# Editing a nanobody against an anti-sigma factor antagonist

An aspartate on one of the target's helices offers a charged foothold at the edge of a largely nonpolar patch. The target is an anti-sigma factor antagonist from Nocardiaceae, possibly one domain of it, and the binder is a 114-residue nanobody.

Target sequence: MPDSSSGPRFEIEVEAFGSTSVVTVIGDIDMTTTESFRSAIESALTASPTALVVDFTEVGFLGTSAMTVLVSAHDRVGEETSILVVANKPATRRPFELAGLTDVLSVHSTRTSAVESAQGSGPGTD

Starting nanobody: QVQLQESGGGLVQAGGSLRLSCAASGSSISDSHLGWYRQAPGKQREFVAISLPRSTKYAGSVKGRFTISRDNAKNTVYLQMNSLEPEDTAVYYCNVLNDDGAYWGQGTQVTVSA

Predicted starting complex, target first:
Amino acid sequence: MPDSSSGPRFEIEVEAFGSTSVVTVIGDIDMTTTESFRSAIESALTASPTALVVDFTEVGFLGTSAMTVLVSAHDRVGEETSILVVANKPATRRPFELAGLTDVLSVHSTRTSAVESAQGSGPGTD
Amino acid sequence: QVQLQESGGGLVQAGGSLRLSCAASGSSISDSHLGWYRQAPGKQREFVAISLPRSTKYAGSVKGRFTISRDNAKNTVYLQMNSLEPEDTAVYYCNVLNDDGAYWGQGTQVTVSA
């Protein structure tokens, strides 16, 4: 029997699409997984992308430390990299709303919306 | 753990200025993310300003008129509000975000009369 089907699953994938990096998180971000999440964000930013999309679609619980990681990353990269969040469920969207961060970070309901927004200050060829 | 107390609200005529203060206790604000938000009657709470360790960000509707600042020695964050308009009327809340949570004050009323 596969152990992954019976226990908690936490995975992070980092992909690049042109000058946009996408970090996809599966599972929960809490005190036991925050450092893995932080490392993935730092790794994704190493390529100096123009945009970083962080996709929480498959996240069940989003702890406050995940938001602190993203706001701190935003502070460090400034206007050089846009940080966009995909959060379409109450469990992932409400923490941003309750912390008042939906106008500080660009929060989207779908990956498509986030990627289009990341490219929307240009001509709009994608 | 963090307790926040806003002050400095009041009644002011359009075009006037107010300075809000938010005193924090229980923890230092030096490395915290600090913000101001507001809520008008019948409306949802909206973002006004945030002070990060290296940068600041403002809502478009207040940019150029409002300035967030901090005094780490006094453990206090400020919001200077200039050129006030009746649509700025709201309860203003300060906010601290750190790894342990998001903390809010009880709010201070700002009323801008025409």

All structures and binding outcomes here come from computed predictions of the interface, not from measurement. Numbering is sequential along each chain rather than following an antibody scheme. Every edit is to the binder, and each design is compared with the running best, initially the starting nanobody.

## L52P

Binder L52, in CDR2, rests against target V71 and D75, the aspartate at the patch's edge. What does proline do here?

Prediction: L52P is expected to reduce affinity. Proline keeps D75 but loses V71, and the backbone hydrogen bonds from binder R54 and S55 to D75 disappear. Its rigid ring probably reshapes the loop.

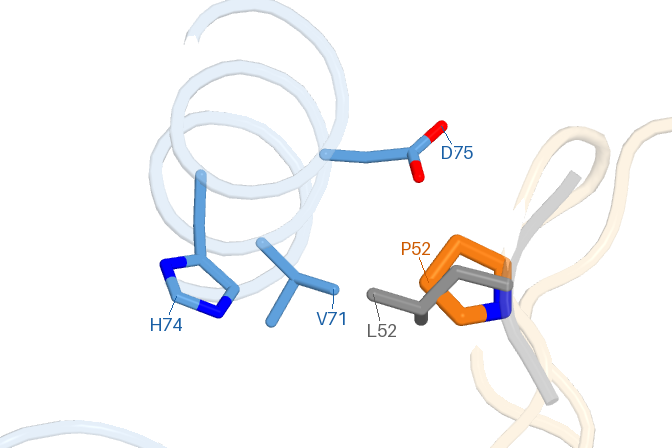
L52P beside target V71, H74 and D75, with the old side chain gray, the new one orange and target residues blue. The close-ups each come from a single predicted structure, whose polar contacts are dashed; a bond that most other predictions lack is treated as absent in the text.

## H33I/R54H

Binder H33, in CDR1, lies against target T68 and V71. Binder R54, in CDR2, touches target R76 and forms a salt bridge and a backbone hydrogen bond with D75. What if both change?

Prediction: Expected affinity stays about level, and neither edit is kept. Isoleucine retains only V71 and histidine merely grazes D75, while binder L97 gains target T68. The salt bridge may matter little, or the changes may offset each other.

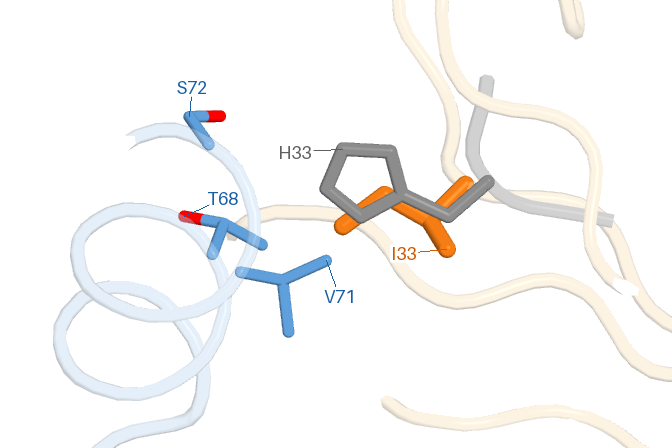
H33I with target T68, V71 and S72.

## L52M

How does methionine compare with binder L52, which contacts target V71 and D75?

Prediction: The edit is predicted to boost binding, and this design becomes the running best. Methionine keeps those contacts and reaches target H74, while binder H33 gains a hydrogen bond to target S72. A longer, flexible nonpolar chain seems to follow the helix surface better.

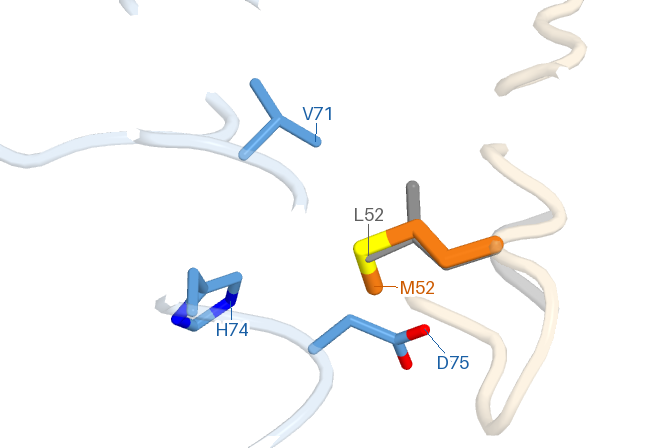
L52M with target V71, H74 and D75.

## M52N/G101L

Binder M52 spans target V71, H74 and D75, while binder G101, in CDR3, only brushes target T64. What follows from asparagine and leucine in their places?

Prediction: The pair is expected to reduce affinity sharply, with no reliable binding pose. A short amide may cover V71 poorly, and leucine may disturb CDR3, but their effects cannot be separated.

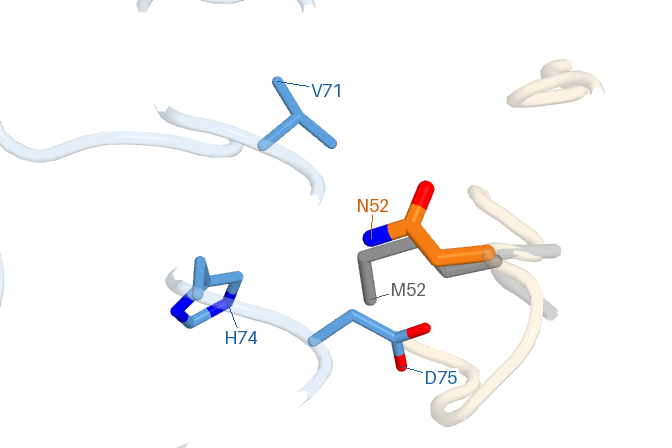
M52N laid onto the earlier design's pose, with target V71, H74 and D75.

## K57R

Binder K57, in CDR2, hydrogen-bonds to the backbone of target loop residues D103 and V104. How does arginine fare?

Prediction: Predicted binding is essentially unchanged, so lysine stays. Arginine keeps the V104 bond, leans against that residue and trades the D103 bond for one to target H74. Binder W104 also gains contact with target L98. Either long, positive hydrogen-bond donor appears to serve.

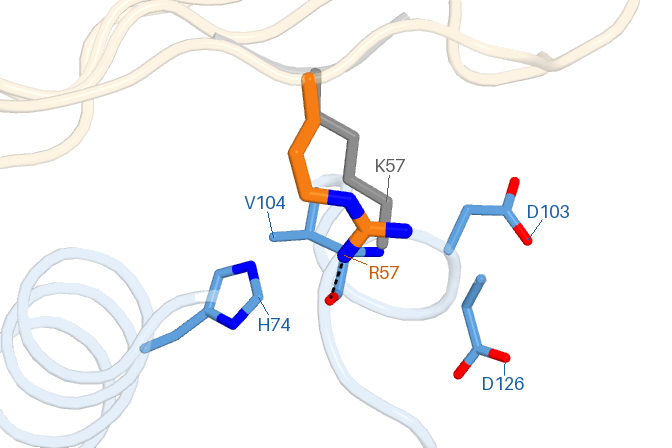
K57R with target H74, D103, V104 and D126.

## L97S

Binder L97, in CDR3, nestles against target V71 and L101. What happens with serine?

Prediction: L97S is predicted to diminish binding severely, and the model cannot place the nanobody with confidence. A small polar side chain probably leaves this hydrophobic surface uncovered.

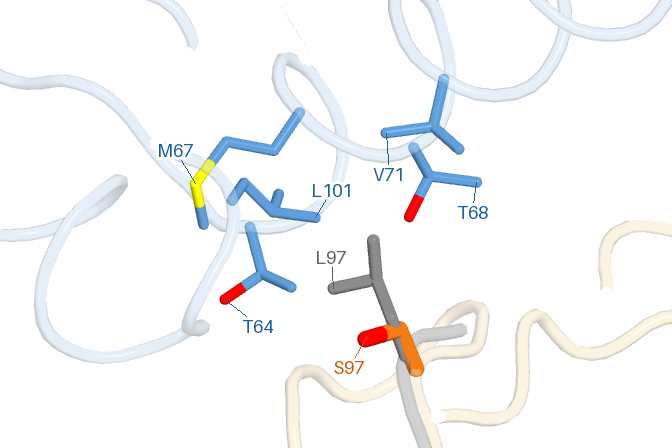
L97S laid onto the earlier design's pose, with target T64, M67, T68, V71 and L101.

## G101P

Binder G101 makes only glancing contact with target T64. What is the effect of proline alone?

Prediction: A large loss of affinity is expected, and no dependable pose emerges. So light a contact cannot explain this. Glycine permits backbone angles that proline forbids, and CDR3 may need them.

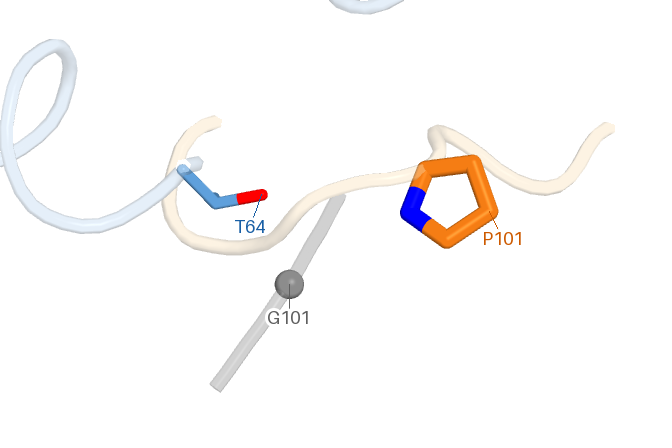
G101P laid onto the earlier design's pose, with target T64.

## M52R/G101Q

Binder M52 covers target V71, H74 and D75, and binder G101 skims target T64. What do arginine and glutamine bring?

Prediction: Together they are predicted to diminish binding greatly, leaving the pose uncertain. Arginine could in principle pair with D75, but it also puts charge beside nonpolar V71. The loss of glycine could equally be responsible.

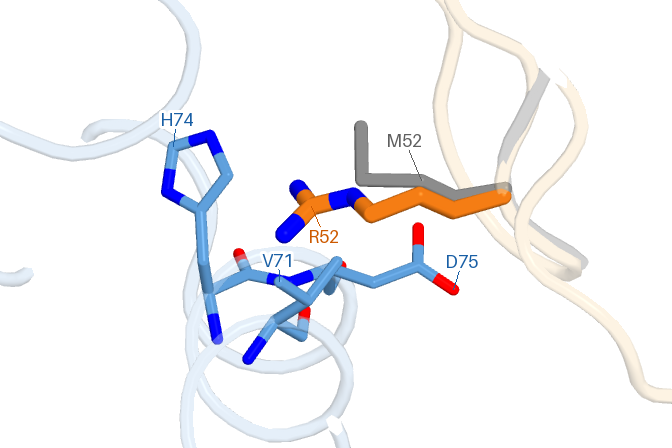
M52R laid onto the earlier design's pose, with target V71, H74 and D75.

## H33W

Binder H33 now touches target V71 and S72, hydrogen-bonding to the serine. How does tryptophan behave here?

Prediction: H33W is expected to reduce affinity steeply, and no trustworthy pose is found. The fused rings may be too bulky for the space against the helix.

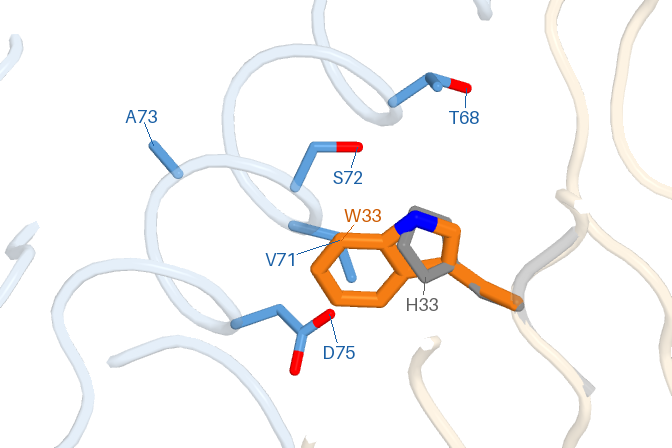
H33W laid onto the earlier design's pose, with target T68, V71, S72, A73 and D75.

## N98Q

Binder N98, in CDR3, has a backbone hydrogen bond with target T68. What comes of lengthening its side chain to glutamine?

Prediction: This edit is expected to enhance affinity and joins L52M in the running best. Glutamine loses the bond and only grazes target T64 and T68, but neighbouring binder L97 gains target T64 and M67. The benefit is probably indirect, with the loop seating its leucine more fully.

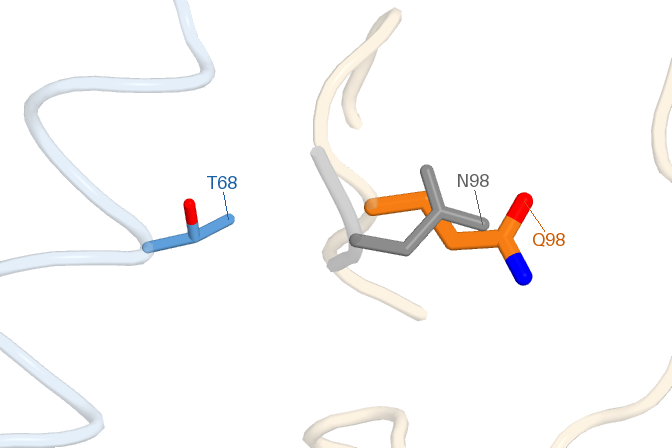
N98Q with target T68.

## N95Y/D99Y

In CDR3, binder N95 hydrogen-bonds to the backbone of target A99. Binder D99 touches target S65, shares a backbone hydrogen bond with it and also bonds to target T68. What if both become tyrosine?

Prediction: The design is predicted to diminish binding and is set aside. Binder Y95 hardly reaches A99, while binder Y99 bonds to target E35 and lies against R38. Other polar links appear, but binder I50 loses target V104, and binder L97 loses target T64 and M67. The new contacts apparently fail to repay the lost bonds and packing.

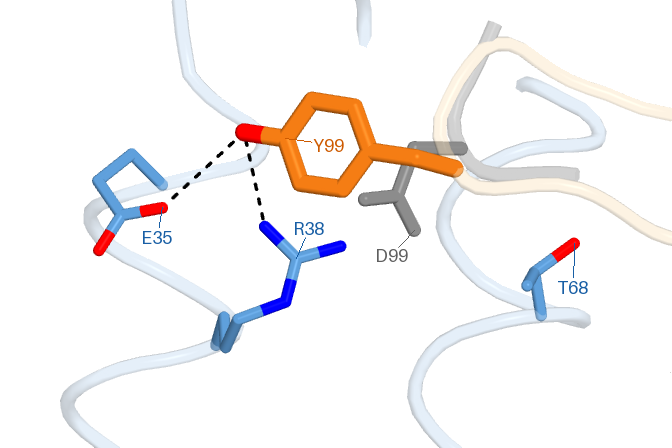
D99Y with target E35, R38 and T68, the old binder laid onto the new pose.

## G101Y

Binder G101 sits at the fringe of the interface, just meeting target T64. What does tyrosine do there?

Prediction: Tyrosine is expected to reduce affinity markedly. It still only brushes T64, while binder L97 loses target T64, M67 and L101. As with proline, replacing glycine may alter the loop shape that positions the leucine.

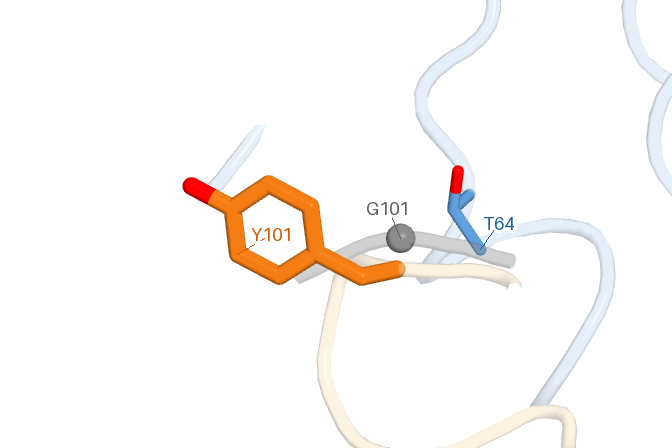
G101Y with target T64.

## N95Q/A102G

Two binder CDR3 residues meet target A99: N95 bonds to its backbone and A102 rests against it. How do glutamine and glycine compare?

Prediction: The combination is predicted to diminish binding substantially. Glutamine preserves the bond, but glycine leaves A99 and only skims target T64. Binder L97 loses target T64, M67 and V71, suggesting a loop shift that either edit could cause.

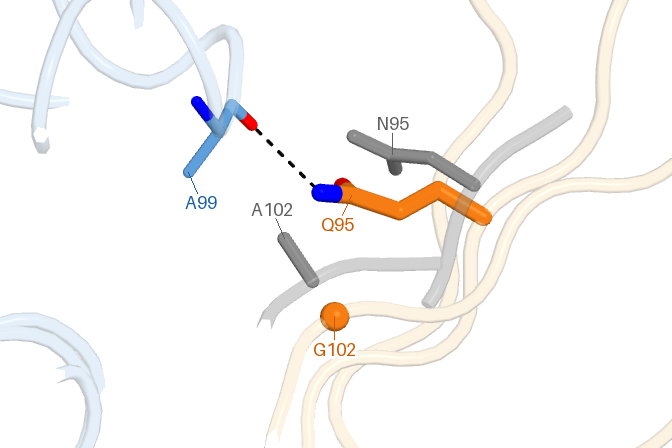
A102G and N95Q with target A99.

## M52Y/G101N

Binder M52 lies along target V71, H74 and D75, and binder G101 grazes target T64. What about tyrosine and asparagine?

Prediction: A steep fall in affinity is expected, with no convincing pose. Tyrosine may crowd the helix, but other replacements of this glycine are costly on their own, so the design says little about position 52.

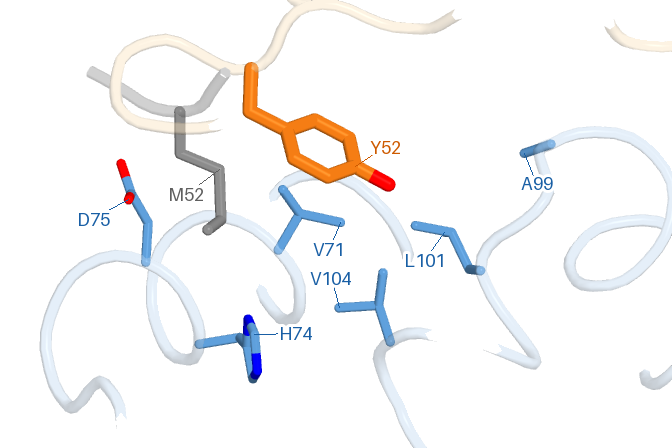
M52Y with target V71, H74, D75, A99, L101 and V104.

## L97M

Binder L97 now contacts target T64, M67, T68, V71 and L101. What changes with methionine, another nonpolar residue?

Prediction: L97M is predicted to diminish binding strongly. Methionine keeps M67, T68 and L101 but loses T64 and V71, and binder N95 loses its bond to target A99. Taken with the serine result, this suggests that leucine's branched shape matters alongside its hydrophobicity.

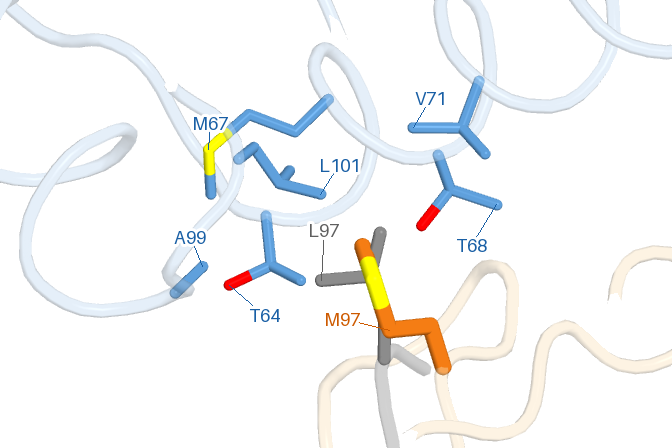
L97M with target T64, M67, T68, V71, A99 and L101.

## M52L

Binder M52 touches target V71, H74 and D75. With binder Q98 now present, what does returning to leucine do?

Prediction: The reversal is expected to reduce affinity by a wide margin, so methionine stays. Leucine keeps V71 and D75 but misses H74, and binder L97 loses target V71. Methionine's reach again appears valuable.

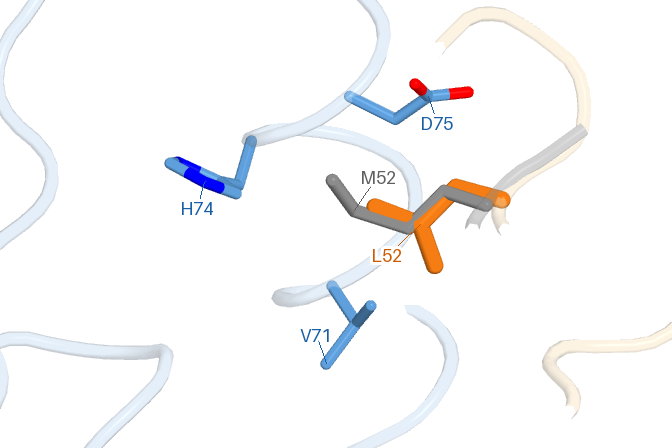
M52L with target V71, H74 and D75.

## H33F/A102V

Binder H33 contacts target V71 and hydrogen-bonds to S72, while binder A102 sits against target A99. What results from phenylalanine and valine?

Prediction: The pair is predicted to boost binding, and both edits enter the running best. Phenylalanine gives up the hydrogen bond but covers target T68, V71 and S72, and valine keeps A99. Binder L97 loses target T64 and L101. A single ring may fit where tryptophan seems too large, and valine may fill more space, but neither edit can be credited alone.

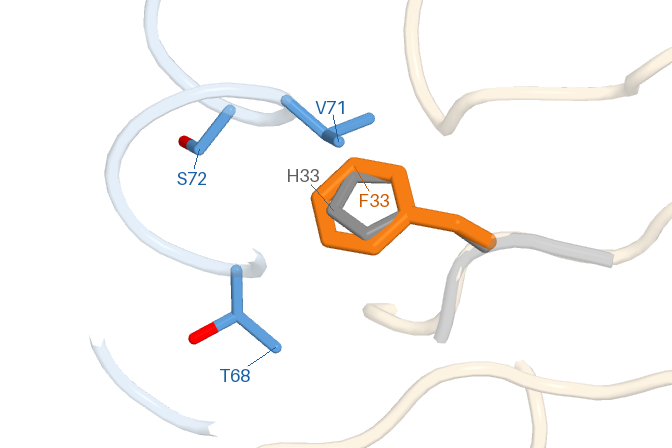
H33F with target T68, V71 and S72.

## The resulting nanobody

The overall best is H33F/L52M/N98Q/A102V. It has a confidently modelled interface and is expected to enhance affinity greatly over the starting nanobody.

Final sequence: QVQLQESGGGLVQAGGSLRLSCAASGSSISDSFLGWYRQAPGKQREFVAISMPRSTKYAGSVKGRFTISRDNAKNTVYLQMNSLEPEDTAVYYCNVLQDDGVYWGQGTQVTVSA

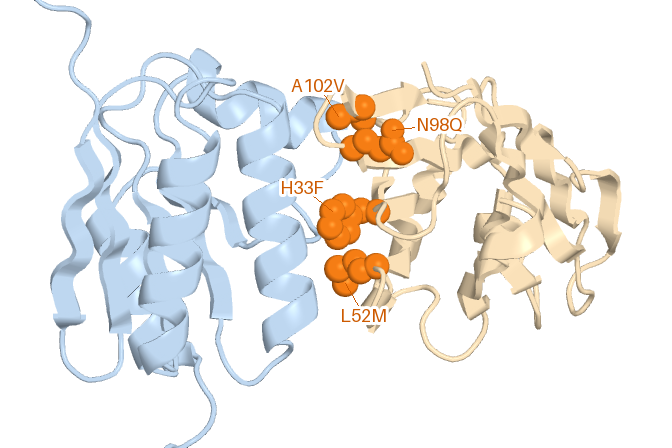
The whole final complex, with the target pale blue, the binder pale orange and side chains that differ from the start as orange spheres.

## What this target wants from a binder

The predictions favor well-fitted nonpolar side chains around target V71. Binder position 97 prefers leucine, against target M67, T68 and V71, and position 52 prefers methionine, which extends to target H74. Phenylalanine at 33 and valine at 102 are favored as a pair. Glutamine at 98 seems to help indirectly.

Polar contacts surround this core. Binder R54 and S55 hydrogen-bond to target D75, binder D99 to target T68, and binder N95 to the backbone of target A99. Lysine or arginine at 57 can engage the backbone of target V104. Binder framework residues Y37, F47 and W104, with I50 in CDR2, cover the target's surface from A99 to V104, though none is varied here.

The predictions also favor keeping glycine at binder 101, despite its faint contact. They argue against proline at 52, tryptophan at 33, serine or methionine at 97, and the pairs N95Y/D99Y and N95Q/A102G.